The starting design is a 64-residue helical minibinder that rests two of its helices against surface loops of a bacterial arsenate reductase.

Target sequence: MRKSVLFVCYGNACRSIMAEALDRHHWGEKLEAASAGVSALGYIPEETIKVLDEVGVSTDGLYSKGLSELDIDGFHLILDLVLYPLEGMISPSFEGKVIPWHVRDPYMEGLDSFRQTRNDIEWLVTEKLSEWLDGE

Starting binder sequence: SPEYRRYLAKQQEIVLFAFGDRDPEIRQQIKDKFEQAIQEGITEEEKKKLRSEIYDLSEELLEQ

Backbone model:
Amino acid sequence: MRKSVLFVCYGNACRSIMAEALDRHHWGEKLEAASAGVSALGYIPEETIKVLDEVGVSTDGLYSKGLSELDIDGFHLILDLVLYPLEGMISPSFEGKVIPWHVRDPYMEGLDSFRQTRNDIEWLVTEKLSEWLDGE
Amino acid sequence: SPEYRRYLAKQQEIVLFAFGDRDPEIRQQIKDKFEQAIQEGITEEEKKKLRSEIYDLSEELLEQ
């Protein structure tokens, strides 16, 4: 059965959009990925698109959305990308793992901050994420 | 910008809720720094400093 991961940040516009886009690019059909925000921003900033384009990664079809728009219980993993606990904000019926990977919010912090965020998340997705999927 | 100030105000609400009653002194410092960062007229440099301090305090609470 194909595993699924949900990336959660605050606005679903920067960090978790980057994570979903990078996951789709790297893993393709091997891993289902989605993203959501605690409080959706409502759009994807140009900086997010630009820094992903610099590494050849598309955001086509992705959009900013809230946790309430997804069936959380269907995910194997939730990646907590914010700098605070998520447990009080996700469904109590969720029985998968919530894995912290705290990333500072680049929104309104300048393009270099977005690049650092992209690099951190790219490493997570390509080099670290499989450790949690293989260990089930 | 007024949009960014609303962004920070909502984030403050969520962050304080998420940490609950962990270490009330550090939690109060986070609250106070958000309130300063939300003020009209604050410089971008001071706002960036306050956000960095909030992140440092948040990381400290997460380690508890």
């Amino acid at each position: 059965m194909r595993k699924s991961v949900l990336f959660v940040c605050y606005g679903n516009a920067c960090r978790s959009i980057m994570a979903e886009a990078l996951d789709r690019h790297h893993w393709g059909e091997k891993l289902e990925a989605a993203s959501a925000g605690v409080s959706a921003l409502g759009y994807i900033p140009e900086e997010t698109i630009k820094v992903l384009d610099e590494v050849g990664v598309s955001t086509d079809g992705l959009y900013s959305k809230g946790l309430s728009e997804l069936d959380i219980d269907g995910f194997h993993l939730i990646l907590d990308l914010v700098l605070y606990p998520l447990e009080g904000m996700i469904s109590p019926s969720f029985e998968g793992k919530v894995i912290p990977w705290h990333v500072r919010d680049p929104y309104m912090e300048g393009l270099d901050s977005f690049r650092q965020t992209r690099n951190d998340i790219e490493w997570l997705v390509t080099e670290k994420l499989s450790e949690w999927l293989d260990g089930e | 910008s007024p949009e960014y100030r609303r962004y920070l105000a909502k984030q403050q609400e969520i962050v304080l809720f998420a940490f609950g009653d962990r270490d009330p002194e550090i939690r109060q410092q986070i609250k106070d720094k958000f309130e300063q960062a939300i003020q009209e007229g604050i410089t971008e440099e001071e706002k960036k400093k306050l956000r960095s301090e909030i992140y440092d305090l948040s990381e400290e609470l997460l380690e508890q």

On binder helix 1, Y4, Y7 and Q11 lie across a patch formed by target Y10, L41, Y107 and M108. Further along, binder I14, V15, F17, A18 and F19 cover a largely hydrophobic surface that includes target V38, Y84, P85 and M89. Helix 3 supplies the salt bridges, from binder R51 to target E109 and from binder D56 and E59 to target R104, and it sets binder Y55 and L62 against target L83. All structures and binding effects here are computed, not measured. Each mutant is made from, and compared with, the best design so far, called the template.

The first mutant changes Y to Q at position 55, where the tyrosine touches target L83 and R104 and hydrogen bonds to the backbone of target D105. The predicted effect is positive, and this becomes the template. Glutamine keeps all of those contacts, which suggests that a slimmer polar side chain can do the job without an aromatic ring.

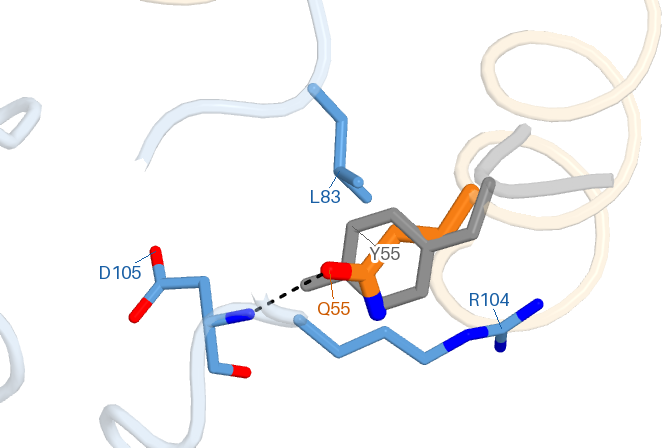
Y to Q at position 55, with the old side chain in gray, the new one in orange, and target L83, R104 and D105 in blue. Each close-up shows one of several predicted models, with close polar atoms joined by dashes; the discussion ignores those that don't recur across predictions.

Next is E to D at position 59, shortening a helix 3 side chain that pairs with target R104. Predicted affinity decreases sharply. The mutant cannot be placed reliably on the target, so there are no contacts to explain why such a small change costs so much.

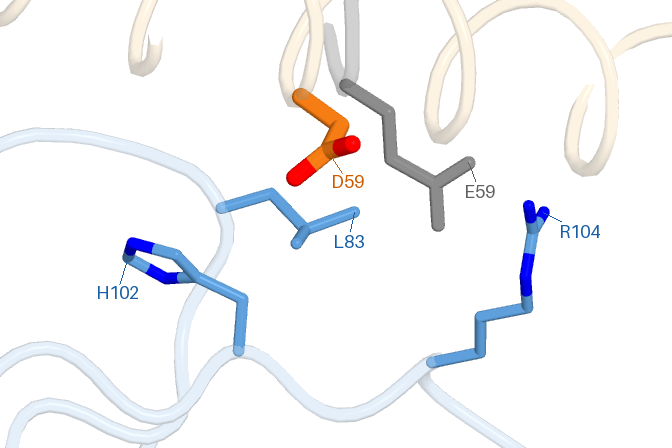
E to D at position 59, beside target L83, H102 and R104.

A double mutant on helix 3 combines D to E at position 56 with L to F at position 62. The aspartate forms a salt bridge with target R104, and the leucine nestles among target L83, Y84, P85 and H102. The calculation strongly disfavors the pair. Binder E56 finds no stable partner, while F62 trades target L83 and H102 for P100. Either the lost charge pair or the bulkier ring could be responsible.

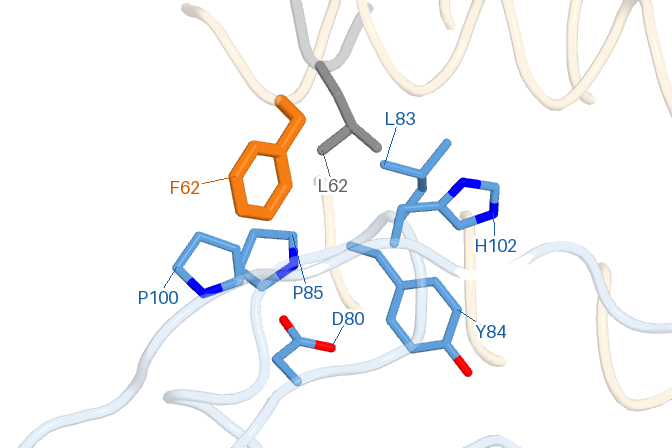
L to F at position 62, among target D80, L83, Y84, P85, P100 and H102.

L to F at position 62 is then paired with D to H at position 56, again altering the leucine by target L83 and a partner of target R104. The predicted effect is strongly negative. The phenylalanine retains target L83 this time, but binder H56 makes no lasting contact, and binder Q55 loses its hold on target R104 and D105. Both double mutants remove the same salt bridge and add the same ring, so these causes remain entangled.

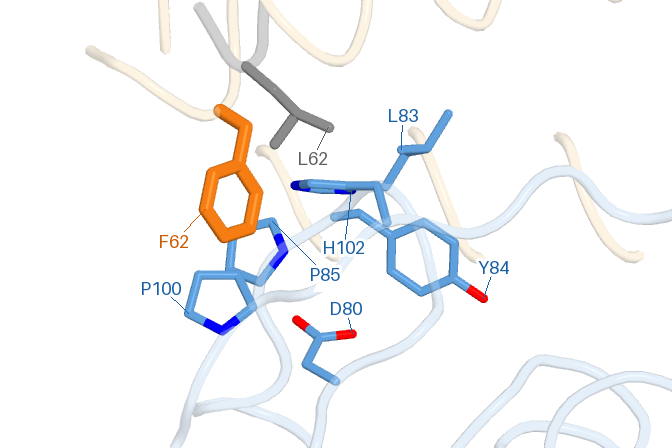
L to F at position 62, shown with target D80, L83, Y84, P85, P100 and H102.

On helix 1, Q to F at position 11 replaces a residue that lies against target Y10 and shares a backbone hydrogen bond with it. This mutant is heavily disfavored. The ring reaches target Y10 and Y84, but the hydrogen bond disappears, and binder Y4 and Y7 lose some of their contacts too. A bulky group here probably shifts the start of the helix out of place.

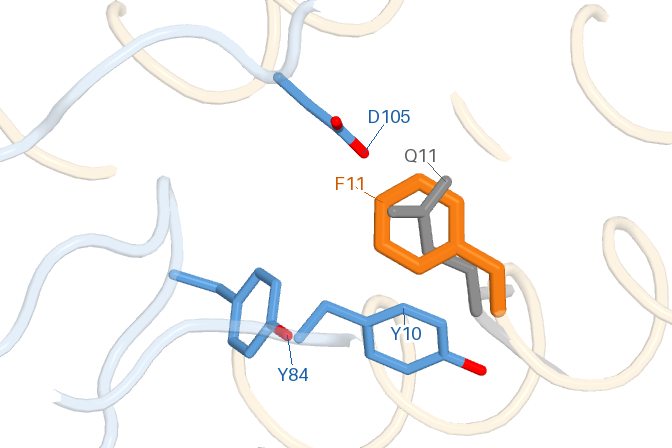
Q to F at position 11, near target Y10, Y84 and D105.

Y to M at position 7 comes together with S to T at position 58. The tyrosine contacts target Y10, L41 and Y107, with a hydrogen bond to D105 and a backbone one to Y10, whereas the serine only grazes target L83. Predicted affinity decreases. Methionine keeps just the contact with target Y107, and threonine remains as peripheral as serine. Losing the tyrosine's ring and hydroxyl is the likelier cause, though it is not tested alone.

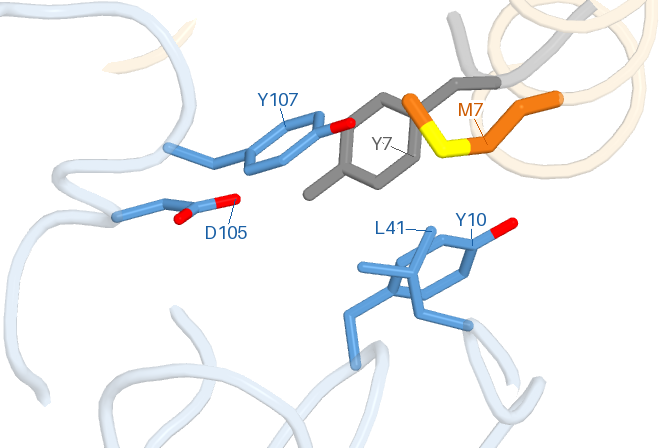
Y to M at position 7, with target Y10, L41, D105 and Y107.

The next mutant carries K to R at position 48 and L to H at position 62. The lysine just brushes target E109, and the leucine sits against target L83, Y84, P85 and H102. There is a large decrease in predicted affinity. Yet the arginine settles against target E109, and the histidine keeps the leucine's neighbors while adding a hydrogen bond to target H102. Burying a polar ring in a greasy site may outweigh these gains, and binder Y7 also loses its backbone hydrogen bond to target Y10.

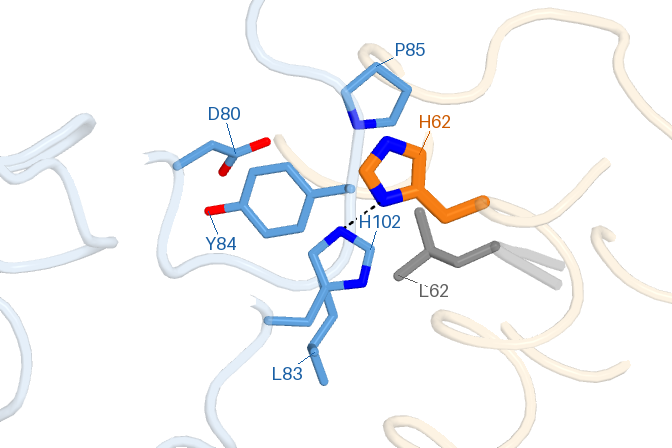
L to H at position 62, among target D80, L83, Y84, P85 and H102.

Q to E at position 11, on target Y10, is combined with K to R at position 48, at the fringe of target E109. The calculation favors this mutant, and both mutations enter the template. Glutamate preserves the packing and backbone hydrogen bond with target Y10, despite the nearby negative charge of target D105, and arginine makes fuller contact with target E109. Glutamate's similar shape may let it fit while arginine adds contact, but their contributions cannot be separated.

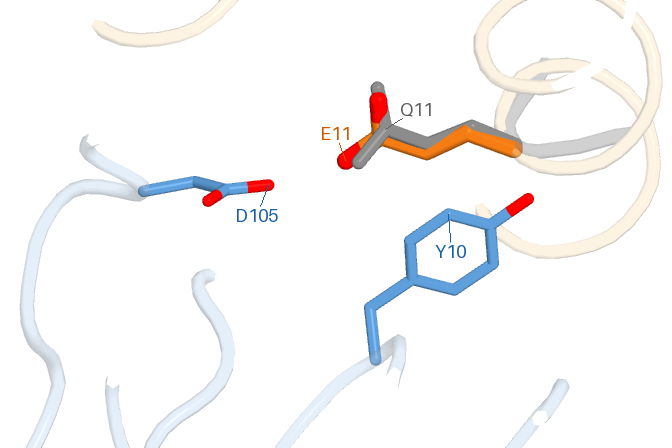
Q to E at position 11, beside target Y10 and D105.

S to N at position 52 enlarges a helix 3 residue that scarcely reaches target R104. The predicted effect is negative. Asparagine engages that arginine no better, and contacts shift elsewhere: binder R48 gains a salt bridge to target E109, while binder E3, Y7 and I14 lose interactions with target Y43, Y10 and M89, respectively. The binder may be sitting a little differently, but the local contacts offer no explanation.

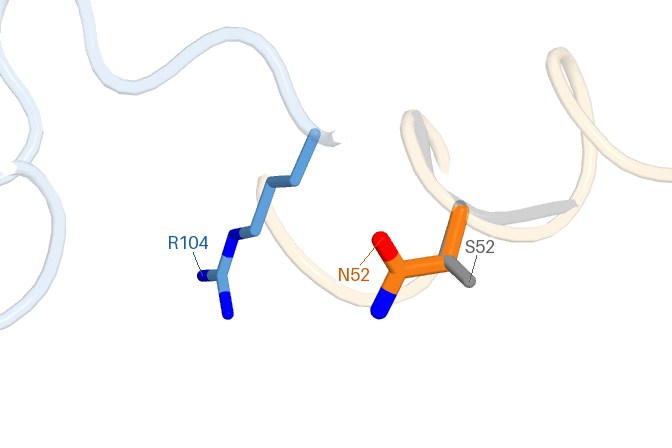
S to N at position 52 near target R104, with the old binder laid onto the new pose.

On helix 2, E to D at position 35 alters a residue with no regular target contact. Predicted affinity is essentially unchanged, and the template stays as it is. Aspartate also remains clear of the target, so keeping the same charge away from the interface probably matters little.

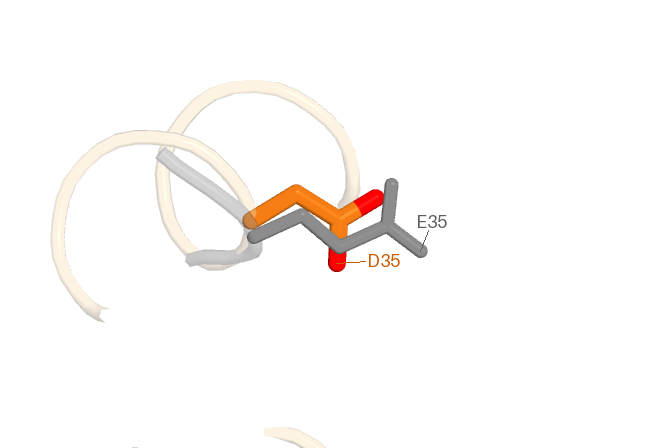
E to D at position 35, with no target residue close enough to be drawn.

I to M at position 14 is made alongside Q to D at position 55. The isoleucine fits among target Y10, V38, Y84 and M89, and the glutamine touches target L83, R104 and the D105 backbone. The combination is strongly disfavored. Methionine retains only target V38 and aspartate only target L83, while binder D56 and E59 both lose their salt bridges to target R104. Poorer hydrophobic fit and an extra acid in an already acidic stretch are both plausible causes.

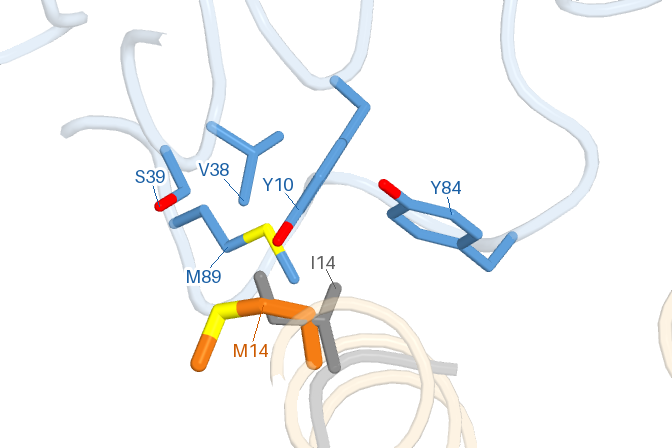
I to M at position 14, surrounded by target Y10, V38, S39, Y84 and M89.

E to F at position 11 removes the glutamate that rests on target Y10, close to the like charge of target D105. Predicted affinity falls steeply. Phenylalanine still touches target Y10 but lacks the backbone hydrogen bond, and binder Y7 loses its hydrogen bond to target D105. With the same result in two templates, the ring appears to disturb the local hydrogen bonding at a cost greater than any relief of charge repulsion.

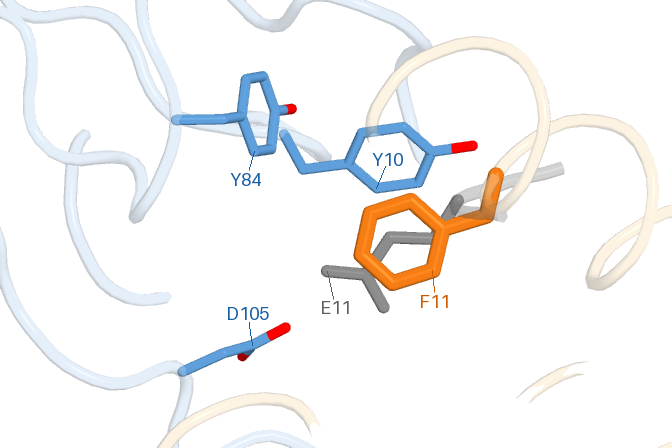
E to F at position 11, near target Y10, Y84 and D105.

A triple mutant has F to Y at position 19, R to V at position 22 and E to F at position 59. Beforehand, the phenylalanine lies on target Y84 and P85, the loop arginine skims target P85, and the glutamate pairs with target R104. The calculation disfavors the set. Binder Y19 adds a hydrogen bond to the target L83 backbone, and binder F59 spreads over target L83, H102, V103 and R104. However, the salt bridge is gone, and binder V22 and L62 are both out of contact with target P85. The new contacts seem not to compensate, though no single mutation can be blamed.

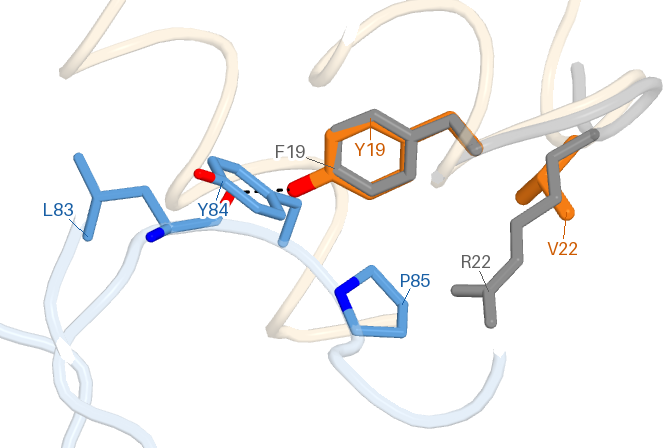
F to Y at position 19 and R to V at position 22, with target L83, Y84 and P85.

Another triple mutant has I to V at position 42, R to K at position 51 and S to Q at position 58. The isoleucine is in a loop off the interface, the arginine bridges target D105 and E109 and bonds to the Y107 backbone, and the serine by now rests on target L83. Predicted affinity increases, and all three mutations are carried forward. Lysine keeps only the salt bridge to target D105, glutamine adds a hydrogen bond to the target L83 backbone, and valine stays out of contact. Glutamine's longer reach is a plausible source of the gain, but it is not isolated.

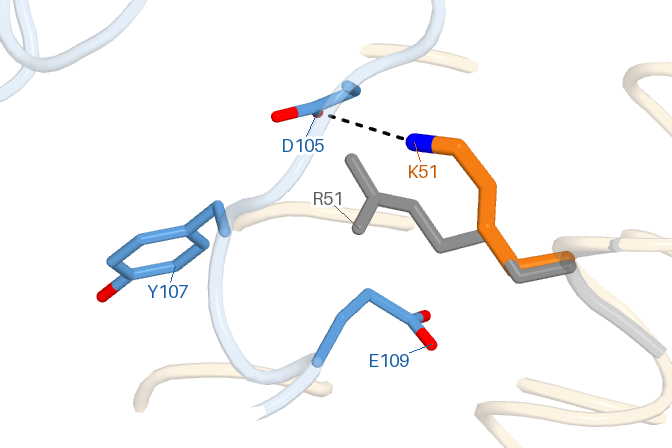
R to K at position 51, beside target D105, Y107 and E109.

E to G at position 59 deletes a side chain that touches target L83 and forms a salt bridge with target R104. The predicted effect is neutral, and the template keeps its glutamate. Glycine makes no lasting contact, so this salt bridge looks dispensable here, perhaps because binder D56 still pairs with target R104. The earlier penalty for aspartate at position 59 is therefore hard to put down to a lost bridge alone.

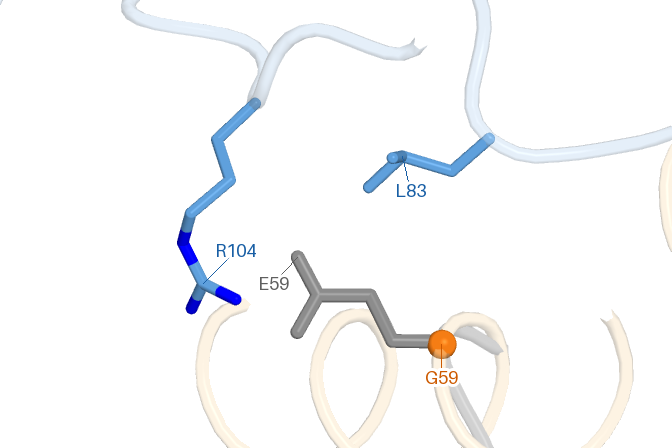
E to G at position 59, near target L83 and R104.

R to Y at position 22 is joined by E to L at position 44. The arginine makes only glancing contact with target P85, and the glutamate, on helix 3, has no steady partner. This mutant is favored by the calculation and becomes the template. Tyrosine now lies against target P85 and leucine against target M108. Either or both may help by covering nonpolar surface at the edges of the site.

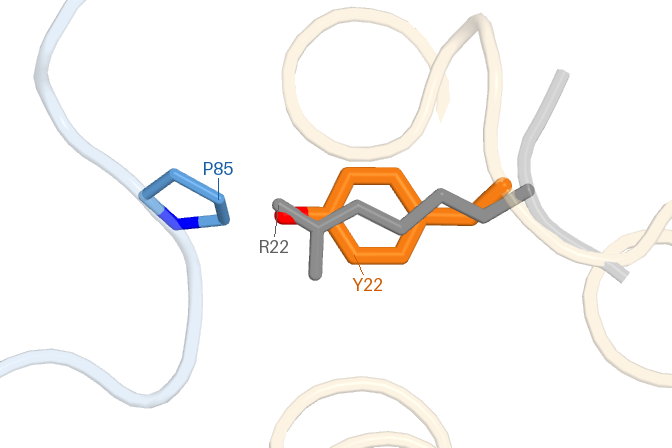
R to Y at position 22, next to target P85.

A to I at position 18, F to Y at position 19 and R to W at position 48 are made together. The alanine touches target Y84, the phenylalanine target Y84 and P85, and the arginine target E109 and the M108 backbone. The predicted effect is large and negative. No dependable binding pose emerges, so crowding of target Y84 by the larger isoleucine is only one guess among several.

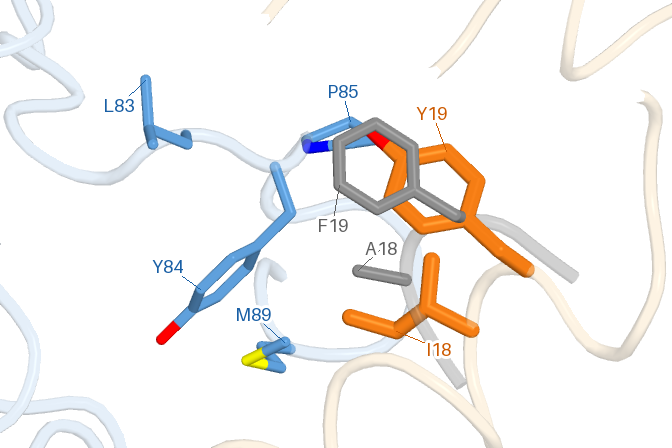
F to Y at position 19 and A to I at position 18, with target L83, Y84, P85 and M89.

F to V at position 19 and L to W at position 44 change the ring lying on target Y84 and P85 and the leucine lying on target M108. Predicted affinity decreases greatly. Tryptophan still meets target M108, but valine falls out of contact, and binder Y22 loses target P85 as well. Uncovering that patch seems the likeliest cause, although the tryptophan may contribute.

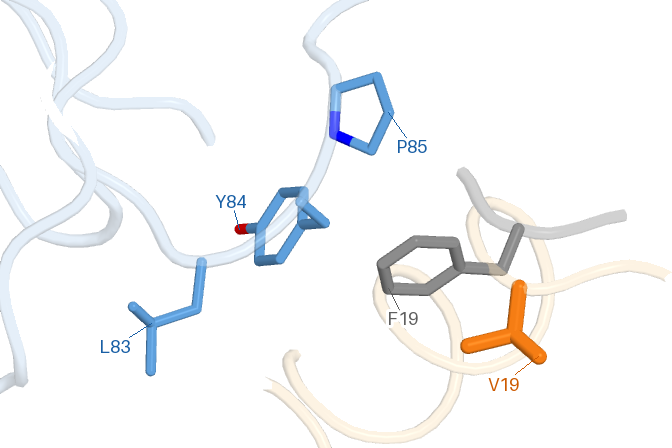
F to V at position 19, beside target L83, Y84 and P85.

The best design overall is the template that gains Y22 and L44, and it also carries E11, V42, R48, K51, Q55 and Q58 from earlier mutants. The calculation favors it over the starting design by a wide margin, and its interface is modelled with confidence.

Final binder sequence: SPEYRRYLAKEQEIVLFAFGDYDPEIRQQIKDKFEQAIQEGVTLEEKRKLKSEIQDLQEELLEQ

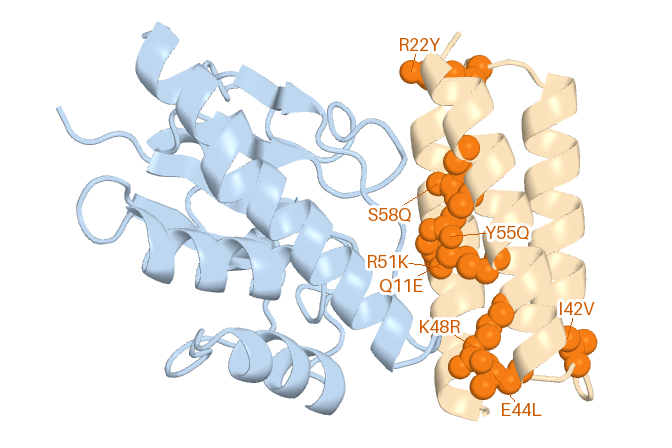
The whole final complex, with the target in pale blue, the binder in pale orange and the side chains that differ from the start as orange spheres.

Against this target, the predictions favor a mostly hydrophobic helix beside a more polar one. On binder helix 1, that means tyrosine at position 7 to pack and hydrogen bond around target Y10 and D105, with glutamate or glutamine at position 11. Binder I14, a small A18 and an aromatic F19 cover the region around target Y84, joined from helix 3 by L62. An aromatic residue at position 22 and leucine at position 44, favored as a pair, extend the cover over target P85 and M108.

Along binder helix 3, the favored designs have glutamines at positions 55 and 58 to reach the backbone of target D105 and L83, aspartate at 56 for target R104, and basic residues at 48 and 51 near target E109 and D105. Position 59 tolerates glycine in a later template, although aspartate there is strongly disfavored in an earlier one.

The other clear things to avoid in the predictions are phenylalanine at binder position 11 and asparagine at 52. With less certainty, because the mutations come in combinations, they also argue against rings at 62, aspartate at 55, methionine at 7 or 14, a small side chain at 19 and replacement of the aspartate at 56. A new contact at the mutated position often fails to raise predicted affinity when established packing or hydrogen bonds are lost along with it.